# Side-chain changes in a minibinder against a bacterial carboxymuconolactone decarboxylase family protein

The target was a bacterial protein of the carboxymuconolactone decarboxylase family.

Target sequence: MMDFTIHTTDTAPQDSRETLAAVVDKFGFVPNVVGVMAESPALLKAYATLSSLFEETSLTPTERNVVILAISATNACSYCVAAHSVGATMQKVPADVIEALRSGRPLSDGKLEALRRLAAAIVETRGYPKDDVVRAFLDAGYSRANLLEVIVGVGMKTLSNYTNHIAETPLDDAFQPARWSEPAET

Starting binder sequence: SNELPEFLKSEQAALFYIYYISYDADNNDVDEAIEEIKELMEEYKDNEKVYSRAEKLLAKLLKKQ

Computed backbone of the complex, before any changes:
Amino acid sequence: MMDFTIHTTDTAPQDSRETLAAVVDKFGFVPNVVGVMAESPALLKAYATLSSLFEETSLTPTERNVVILAISATNACSYCVAAHSVGATMQKVPADVIEALRSGRPLSDGKLEALRRLAAAIVETRGYPKDDVVRAFLDAGYSRANLLEVIVGVGMKTLSNYTNHIAETPLDDAFQPARWSEPAET
Amino acid sequence: SNELPEFLKSEQAALFYIYYISYDADNNDVDEAIEEIKELMEEYKDNEKVYSRAEKLLAKLLKKQ
């Protein structure tokens, strides 16, 4: 049951319209999750702000997409895994990395795997990753600042993953080729 | 060629891709971005919304060459 409006720049609350206009300027359309968030200017602005700050970190585009997909797959957000699979492909993240993230398998690159494990562990444990996971992350060459930046990613994707769970956000046409369901338990 | 990947065959996907071409051009060889945007423009020459946005990006990228 879908009771949430997917807003456009013309239908949204007034205080959401500047942010939606920026999204249209950036992407040429309003992704459905952003249209849903626009019902609350606070949620929309929080998501846009965290997205911007996450893009400003020293993590590379590949690393940011590893974080995003690991979080979204762990939270079982089919919308975000699909959308970010498309986005990761467009950012030239290797196909084998994307497929491993979608399948919940380890990444072959050890540094990226340490990043994946940390991001997933923070979500799985609700902020209590085991010491060996944190240590492996730091030993792989990431800084403590990078660890805190993964937490920014967790906040950002919690906003979108939970919005999509509650609103049952329909998948945009752009993202249909990368449709995703949580892998079966092994 | 006309061999755009399946995920680029919708208007929304093309619009999404224009953003990522622009973003990536700031960090990579602008010549590759120019070739990618030209290919997109040919595929979408009959879609004014996509073509117009791609054309604006192409003009911007050519200034950086």

All structures and binding effects described here were predicted by a model, and experiments might show otherwise.

## F16A

The first candidate shortened binder Phe16, a first-helix residue that lay against target Phe27, Phe29, Val86, Met90 and Phe175. Predicted binding was essentially unchanged, and the starting sequence remained the working design. Of those partners, Ala16 kept only Met90, while binder Tyr20 picked up target Phe27. Despite its broad contact, the ring appeared dispensable.

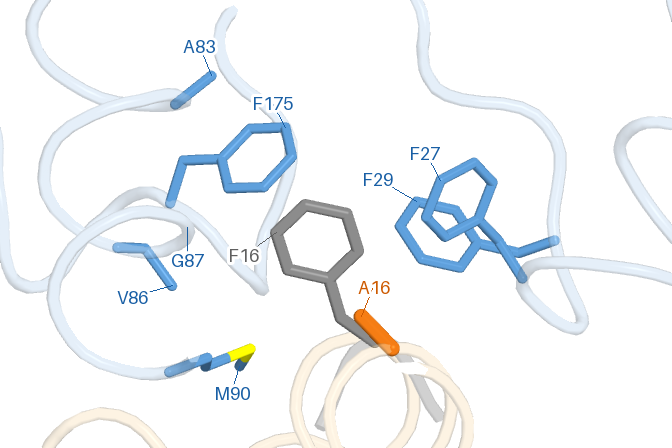
F16A beside target Phe27, Phe29, Val86, Met90 and Phe175, with the old side chain gray, the new one orange and target residues blue. Dashes in these pictures mark polar contacts in a single prediction; the discussion ignores those that don't recur across predictions.

## A13F+Y19I

In the binder's first helix, Ala13 touched target Ala174, and Tyr19 rested on target Lys26 and Phe27. Replacing both was predicted to diminish binding sharply. The model found no reliable bound arrangement. Crowding by the new phenylalanine and loss of the tyrosine's flat surface were both plausible causes.

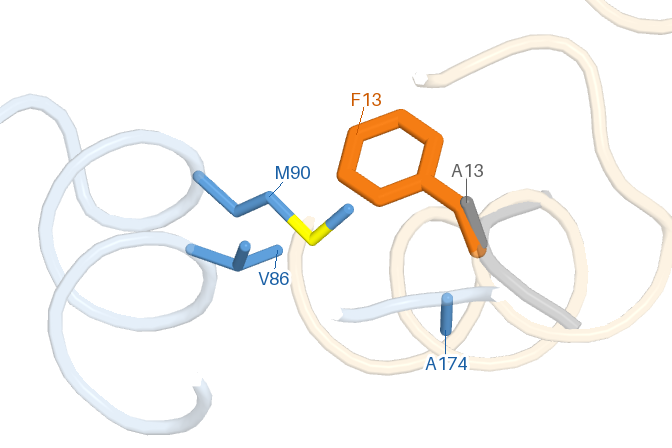
A13F near target Val86, Met90 and Ala174, with the variant overlaid on the earlier pose.

## L4I+Y20F

Binder Leu4, in the N-terminal loop, had no consistent partner, whereas Tyr20 in the first helix contacted target Gly87, Met90 and Gln91. This candidate was expected to be a stronger binder and became the working design. Phe20 kept the same partners, and Ile4 still had none. Binder Glu6 replaced Phe7 against target Pro177, and binder Ser10 reached target Asp173. Removing the hydroxyl may have suited a largely nonpolar site, although neither change was tested alone.

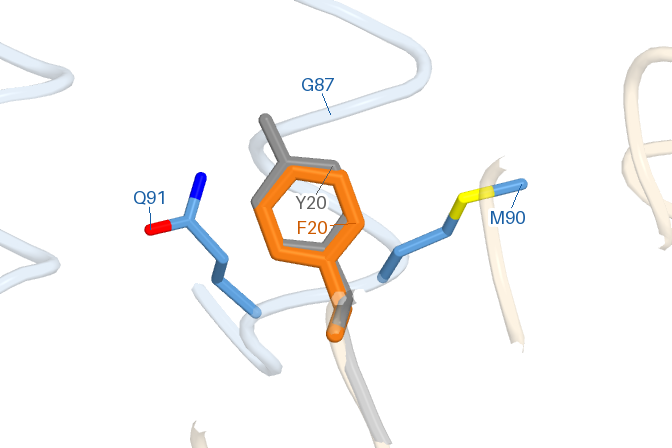
Y20F beside target Gly87, Met90 and Gln91.

## F20M

Binder Phe20, lying on target Gly87, Met90 and Gln91, was changed to methionine. A large drop in binding was predicted, so Phe20 stayed. Met20 no longer reached Gly87, and the binder loop's contacts with target Asp173 and Pro177 disappeared. Glycine leaves the helix backbone exposed, and a rigid ring probably covered that surface better than a flexible chain.

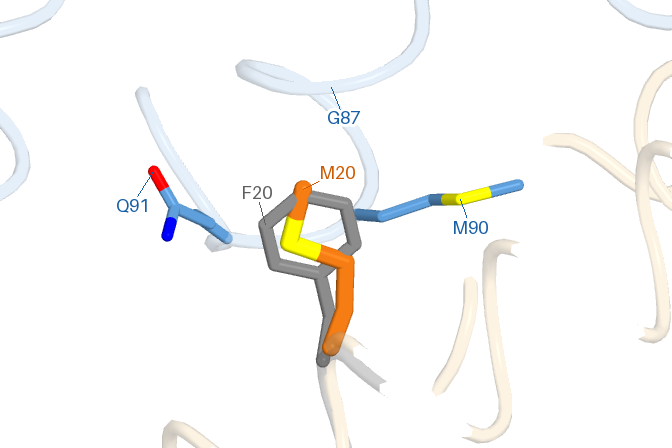
F20M beside target Gly87, Met90 and Gln91.

## Y19L+D24R+E36R+R53I

Binder Tyr19 contacted target Lys26 and Phe27 and hydrogen-bonded to target Glu55. Binder Asp24 and Glu36 formed salt bridges with target Lys92. From the third helix, binder Arg53 touched target Gly28 and hydrogen-bonded to the backbone of target Asp25 and Lys26. The candidate was expected to be a much weaker binder. It could not be placed with confidence. Arginines facing Lys92 may have been repelled, and isoleucine could not supply the side-chain hydrogen bonds of Arg53.

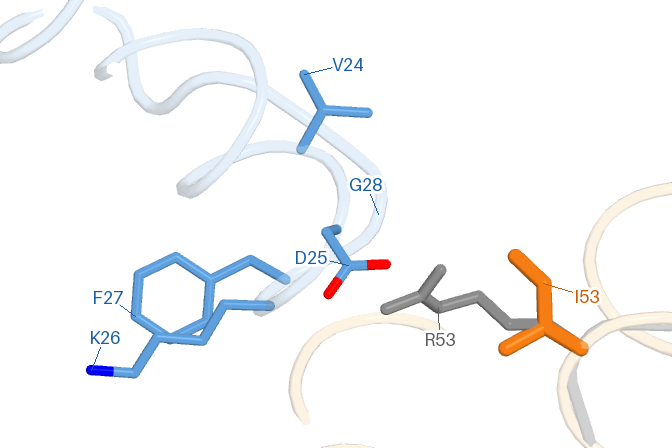
R53I near target Asp25, Lys26 and Gly28, with the variant superimposed on the earlier pose.

## Q12H

Gln12, in the binder's first helix, contacted target Phe29 and Ala174 and hydrogen-bonded to the backbone of target Asp173 and Ala174. Histidine here was predicted to diminish binding. It retained only Phe29, and binder Ser10 left target Asp173. The stiffer ring probably could not reproduce the hydrogen-bond geometry of the glutamine amide.

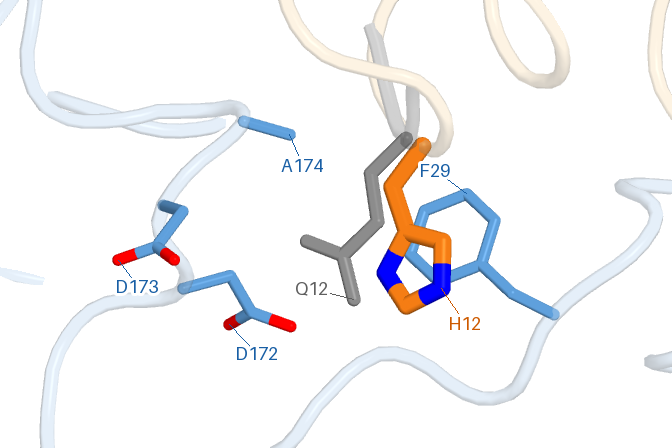
Q12H beside target Phe29, Asp173 and Ala174.

## F7V+Q12H+F16L+Y19N

In the binder loop, Phe7 touched target Thr89 and Met90. Along the binder's first helix, Gln12 bonded to the target backbone, Phe16 filled the patch around target Phe29, and Tyr19 met target Lys26, Phe27 and Glu55. Together the changes were predicted to diminish binding greatly. No dependable complex emerged. Q12H had already been unfavorable alone, and the small, polar Asn19 may have added to the loss.

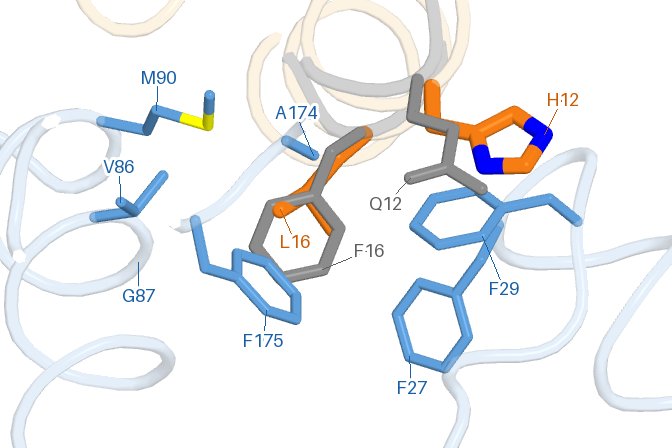
F16L and Q12H among target Phe27, Phe29, Met90, Ala174 and Phe175.

## F16Q+Y23Q

Glutamine replaced both binder Phe16, on the target's nonpolar patch, and binder Tyr23, which hydrogen-bonded to target Arg64. Weaker binding was expected. Gln16 touched only target Met90, Gln23 merely grazed target Glu55, and binder Asp24 lost its salt bridge to target Lys92. Because alanine had been tolerated at position 16, the likelier causes were a polar group in that patch or the lost Arg64 bond.

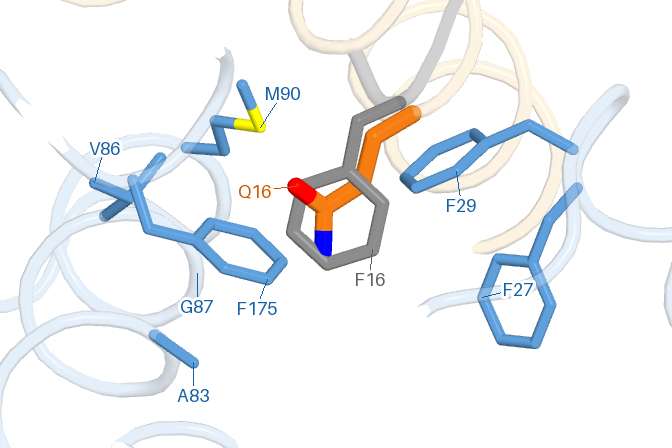
F16Q beside target Phe27, Phe29, Val86, Met90 and Phe175.

## Q12S+E32K

Binder Gln12 bonded to the backbone of target Asp173 and Ala174, while Glu32 in the binder's second helix paired with target Lys92. The candidate was expected to be a weaker binder than the working design. Ser12 kept its packing and the Ala174 bond but not the Asp173 bond, and Lys32 hardly met Lys92. Either the shorter reach or the reversed charge could have been responsible.

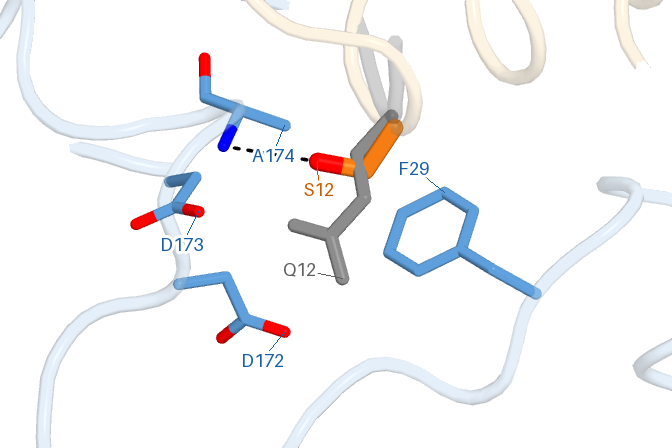
Q12S beside target Phe29, Asp173 and Ala174.

## Q12I+Y17K

This candidate replaced binder Gln12, with its bonds to the target backbone, and binder Tyr17, which leaned on target Met90. The pair was predicted to diminish binding severely. Its position on the target was uncertain. Isoleucine had no hydrogen-bonding side chain, and lysine may have placed a charge beside a nonpolar surface.

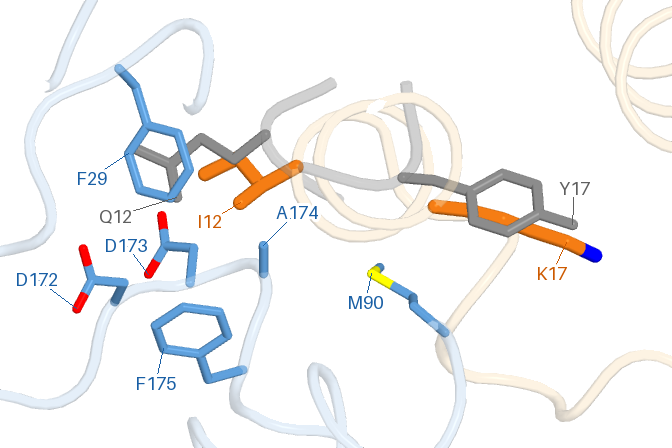
Q12I and Y17K near target Phe29, Met90, Asp173 and Ala174.

## D24E+R53A

Binder Asp24 paired with target Lys92, and binder Arg53 engaged target Asp25, Lys26 and Gly28. Changing both was predicted to diminish binding. Neither new residue maintained a target contact. Alanine was presumably too short, and retaining the negative charge at position 24 did not preserve the salt bridge.

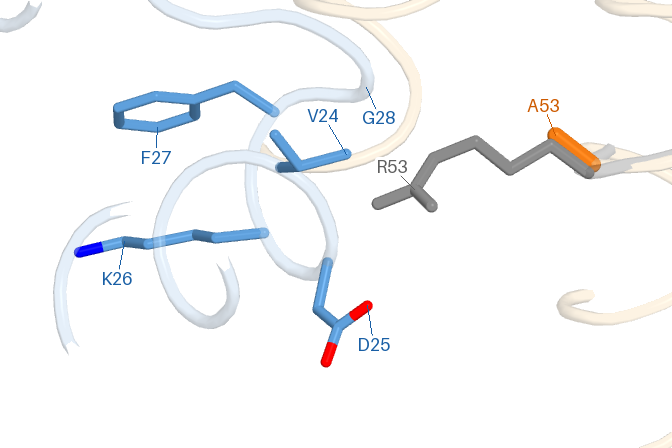
R53A near target Asp25, Lys26 and Gly28.

## F7V

Valine replaced Phe7, the binder loop residue touching target Thr89 and Met90. This single change was predicted to boost binding and was carried into the working design. Val7 kept both partners and added target Val86. Binder Ile4 now reached target Thr89 and Met90, and binder Lys9 took over target Pro177 from Glu6. The smaller side chain probably let the loop settle closer to the target helix.

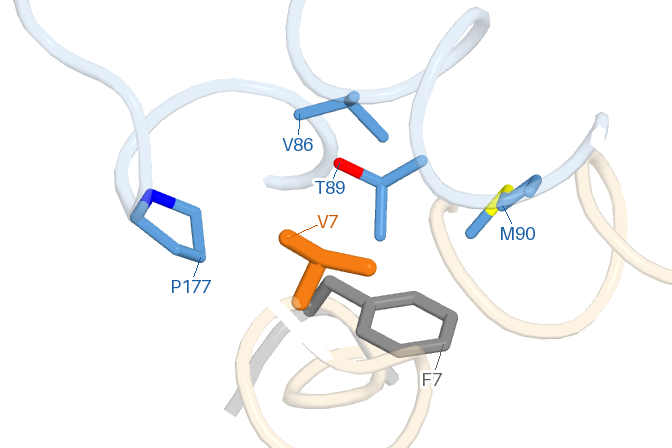
F7V beside target Val86, Thr89, Met90 and Pro177.

## A13D+L15I+F16A+F20N

In the binder's first helix, Ala13 touched target Ala174, Leu15 brushed target Phe27, Gly28 and Phe29, Phe16 occupied the nonpolar patch, and Phe20 covered target Gly87, Met90 and Gln91. A far weaker binder was expected from this combination. The model gave no trustworthy placement. Losing the Phe20 ring was a likely contributor, given the methionine result, and Asp13 may have buried a charge.

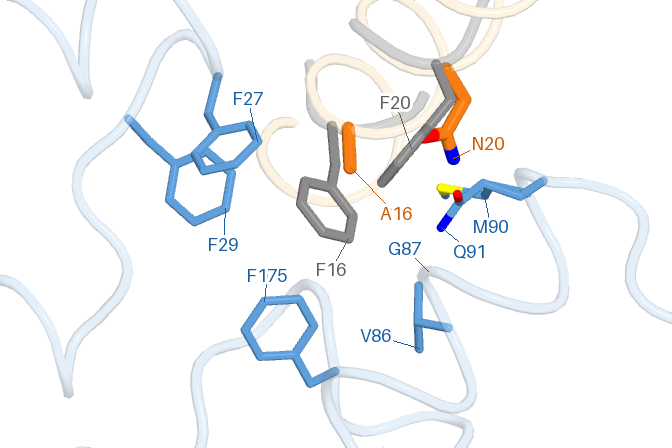
F16A and F20N near target Phe27, Phe29, Gly87, Met90 and Gln91, with the variant overlaid on the earlier pose.

## A13G+Y23N

Binder Ala13 sat against target Ala174, and binder Tyr23 bonded to target Arg64. Shortening both was predicted to diminish binding. Gly13 made only faint contact with target Met90 and Ala174, Asn23 lacked the Arg64 bond, and the binder loop's contacts rearranged. Glycine may also have loosened the helix.

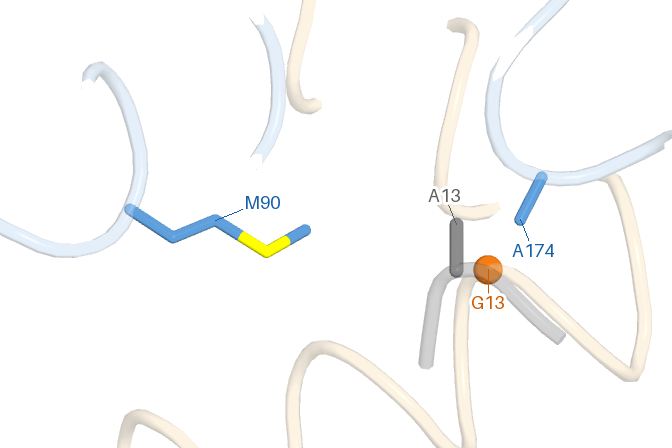
A13G beside target Met90 and Ala174.

## I4K

Binder Ile4, now resting on target Thr89 and Met90, was changed to lysine. The candidate was expected to be a much weaker binder. Lys4 found no lasting partner, and binder Lys9 and Ser10 lost target Pro177 and Asp173. A nonpolar residue here apparently helped hold the loop against the target.

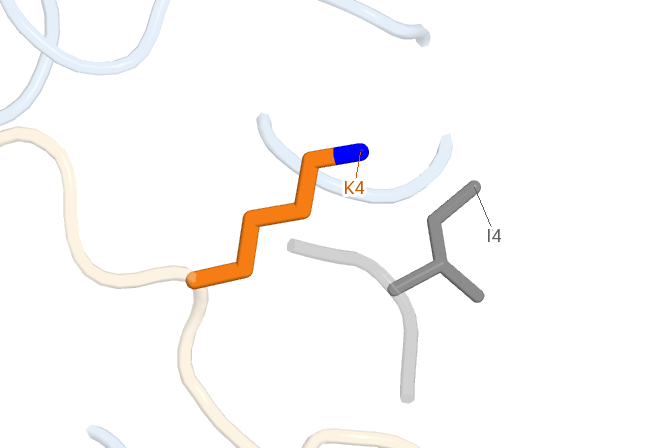
I4K with the old binder overlaid on the new pose and no target residue near enough to be drawn.

## S10V+L15Q+F16D+R53K

Binder Ser10 touched target Asp173, and binder Leu15 skimmed target Phe27 through Phe29. Binder Phe16 lay in the nonpolar patch, and Arg53 bonded to the backbone of target Asp25 and Lys26. The predicted loss of binding was large. No bound structure could be assigned reliably. An aspartate among nonpolar side chains was a plausible cause, although the other changes could have contributed.

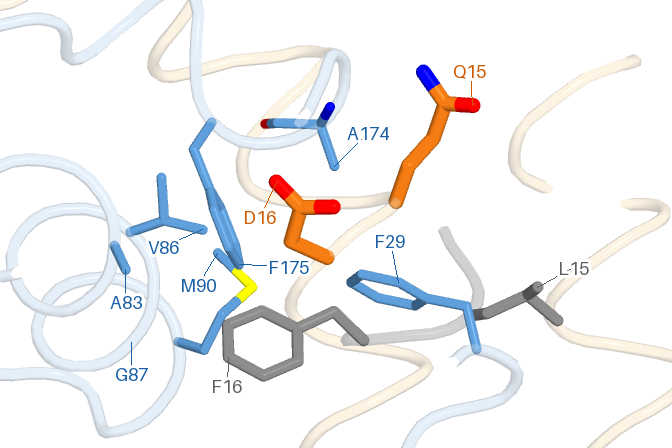
F16D and L15Q near target Phe29, Val86, Met90 and Phe175.

## E6K+F16L+E36D+Y44F

Binder Glu6 lightly touched target Pro177, and binder Phe16 spanned the nonpolar patch. In the binder's second helix, Glu36 paired with target Lys92, while Tyr44 had no regular target contact. The combination was predicted to boost binding and became the working design. Leu16 contacted only target Phe27 and Met90, Asp36 kept the salt bridge, and Lys6 and Phe44 remained peripheral. Target Lys92 gained binder Ile4 but lost binder Asp24. These contacts did not clearly explain the gain, and no single change could be credited.

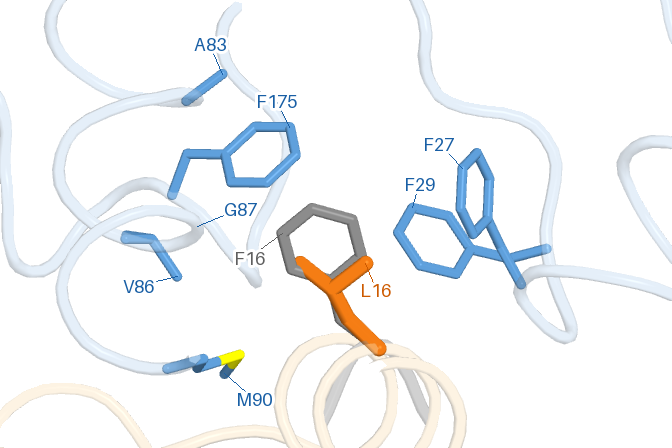
F16L beside target Phe27, Phe29, Val86, Met90 and Phe175.

## E3L+I4N+Q12H+Y19W

Binder Glu3 touched target Ala95, and binder Ile4 contacted target Thr89, Met90 and Lys92. Binder Gln12 bonded to the target backbone, and Tyr19 lay on target Lys26 and Phe27. This candidate was expected to be a far weaker binder and was set aside. Trp19 kept both partners, and Leu3 moved to target Ser85, Thr89 and Ala178. However, Asn4 and Val7 disengaged, and His12 retained only target Phe29. These losses echoed the separate I4K and Q12H results.

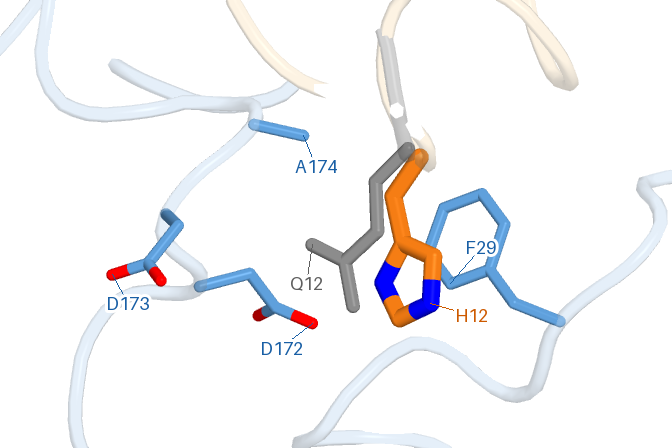
Q12H beside target Phe29, Asp173 and Ala174.

## Final design

The best design overall combined L4I+E6K+F7V+F16L+Y20F+E36D+Y44F. It was expected to be a far stronger binder than the starting sequence, and its interface was predicted with confidence.

Final binder sequence: SNEIPKVLKSEQAALLYIYFISYDADNNDVDEAIEDIKELMEEFKDNEKVYSRAEKLLAKLLKKQ

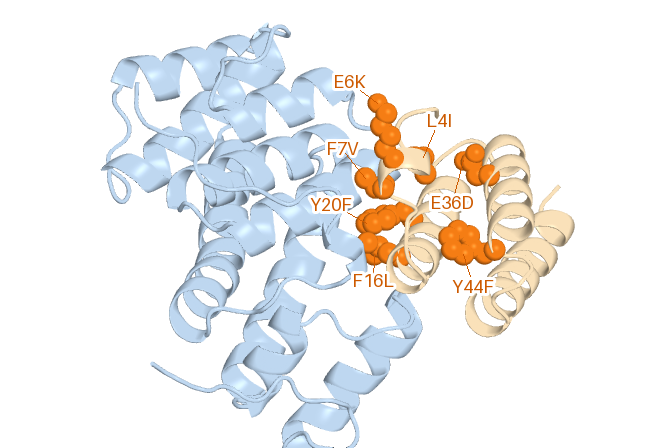
The final complex, with the target pale blue, the binder pale orange and side chains that differ from the start shown as orange spheres.

## What the predictions favor for this target

The predictions favored nonpolar packing around target Met90. Single changes supported isoleucine over lysine at binder position 4, compact valine over phenylalanine at 7, and an aromatic ring over methionine at 20, above target Gly87. Binder position 16 accepted alanine, leucine or phenylalanine, whereas polar residues there appeared only in candidates with weaker predicted binding.

Among polar contacts, the clearest preference was for binder Gln12, bonded to the backbone of target Asp173 and Ala174. Evidence from combined changes also favored keeping binder Ala13 against target Ala174, Tyr17 on target Met90, Tyr19 on target Lys26 and Phe27, Tyr23 toward target Arg64, and Arg53 at the backbone of target Asp25 and Lys26. Acidic residues at binder positions 32 and 36 complemented target Lys92, while the salt bridge from binder Asp24 appeared dispensable.

The changes to avoid, on these predictions, were polar or charged residues at binder positions 4 and 16, removal of the ring at 20 or the amide at 12, and, less certainly, positive charges facing target Lys92.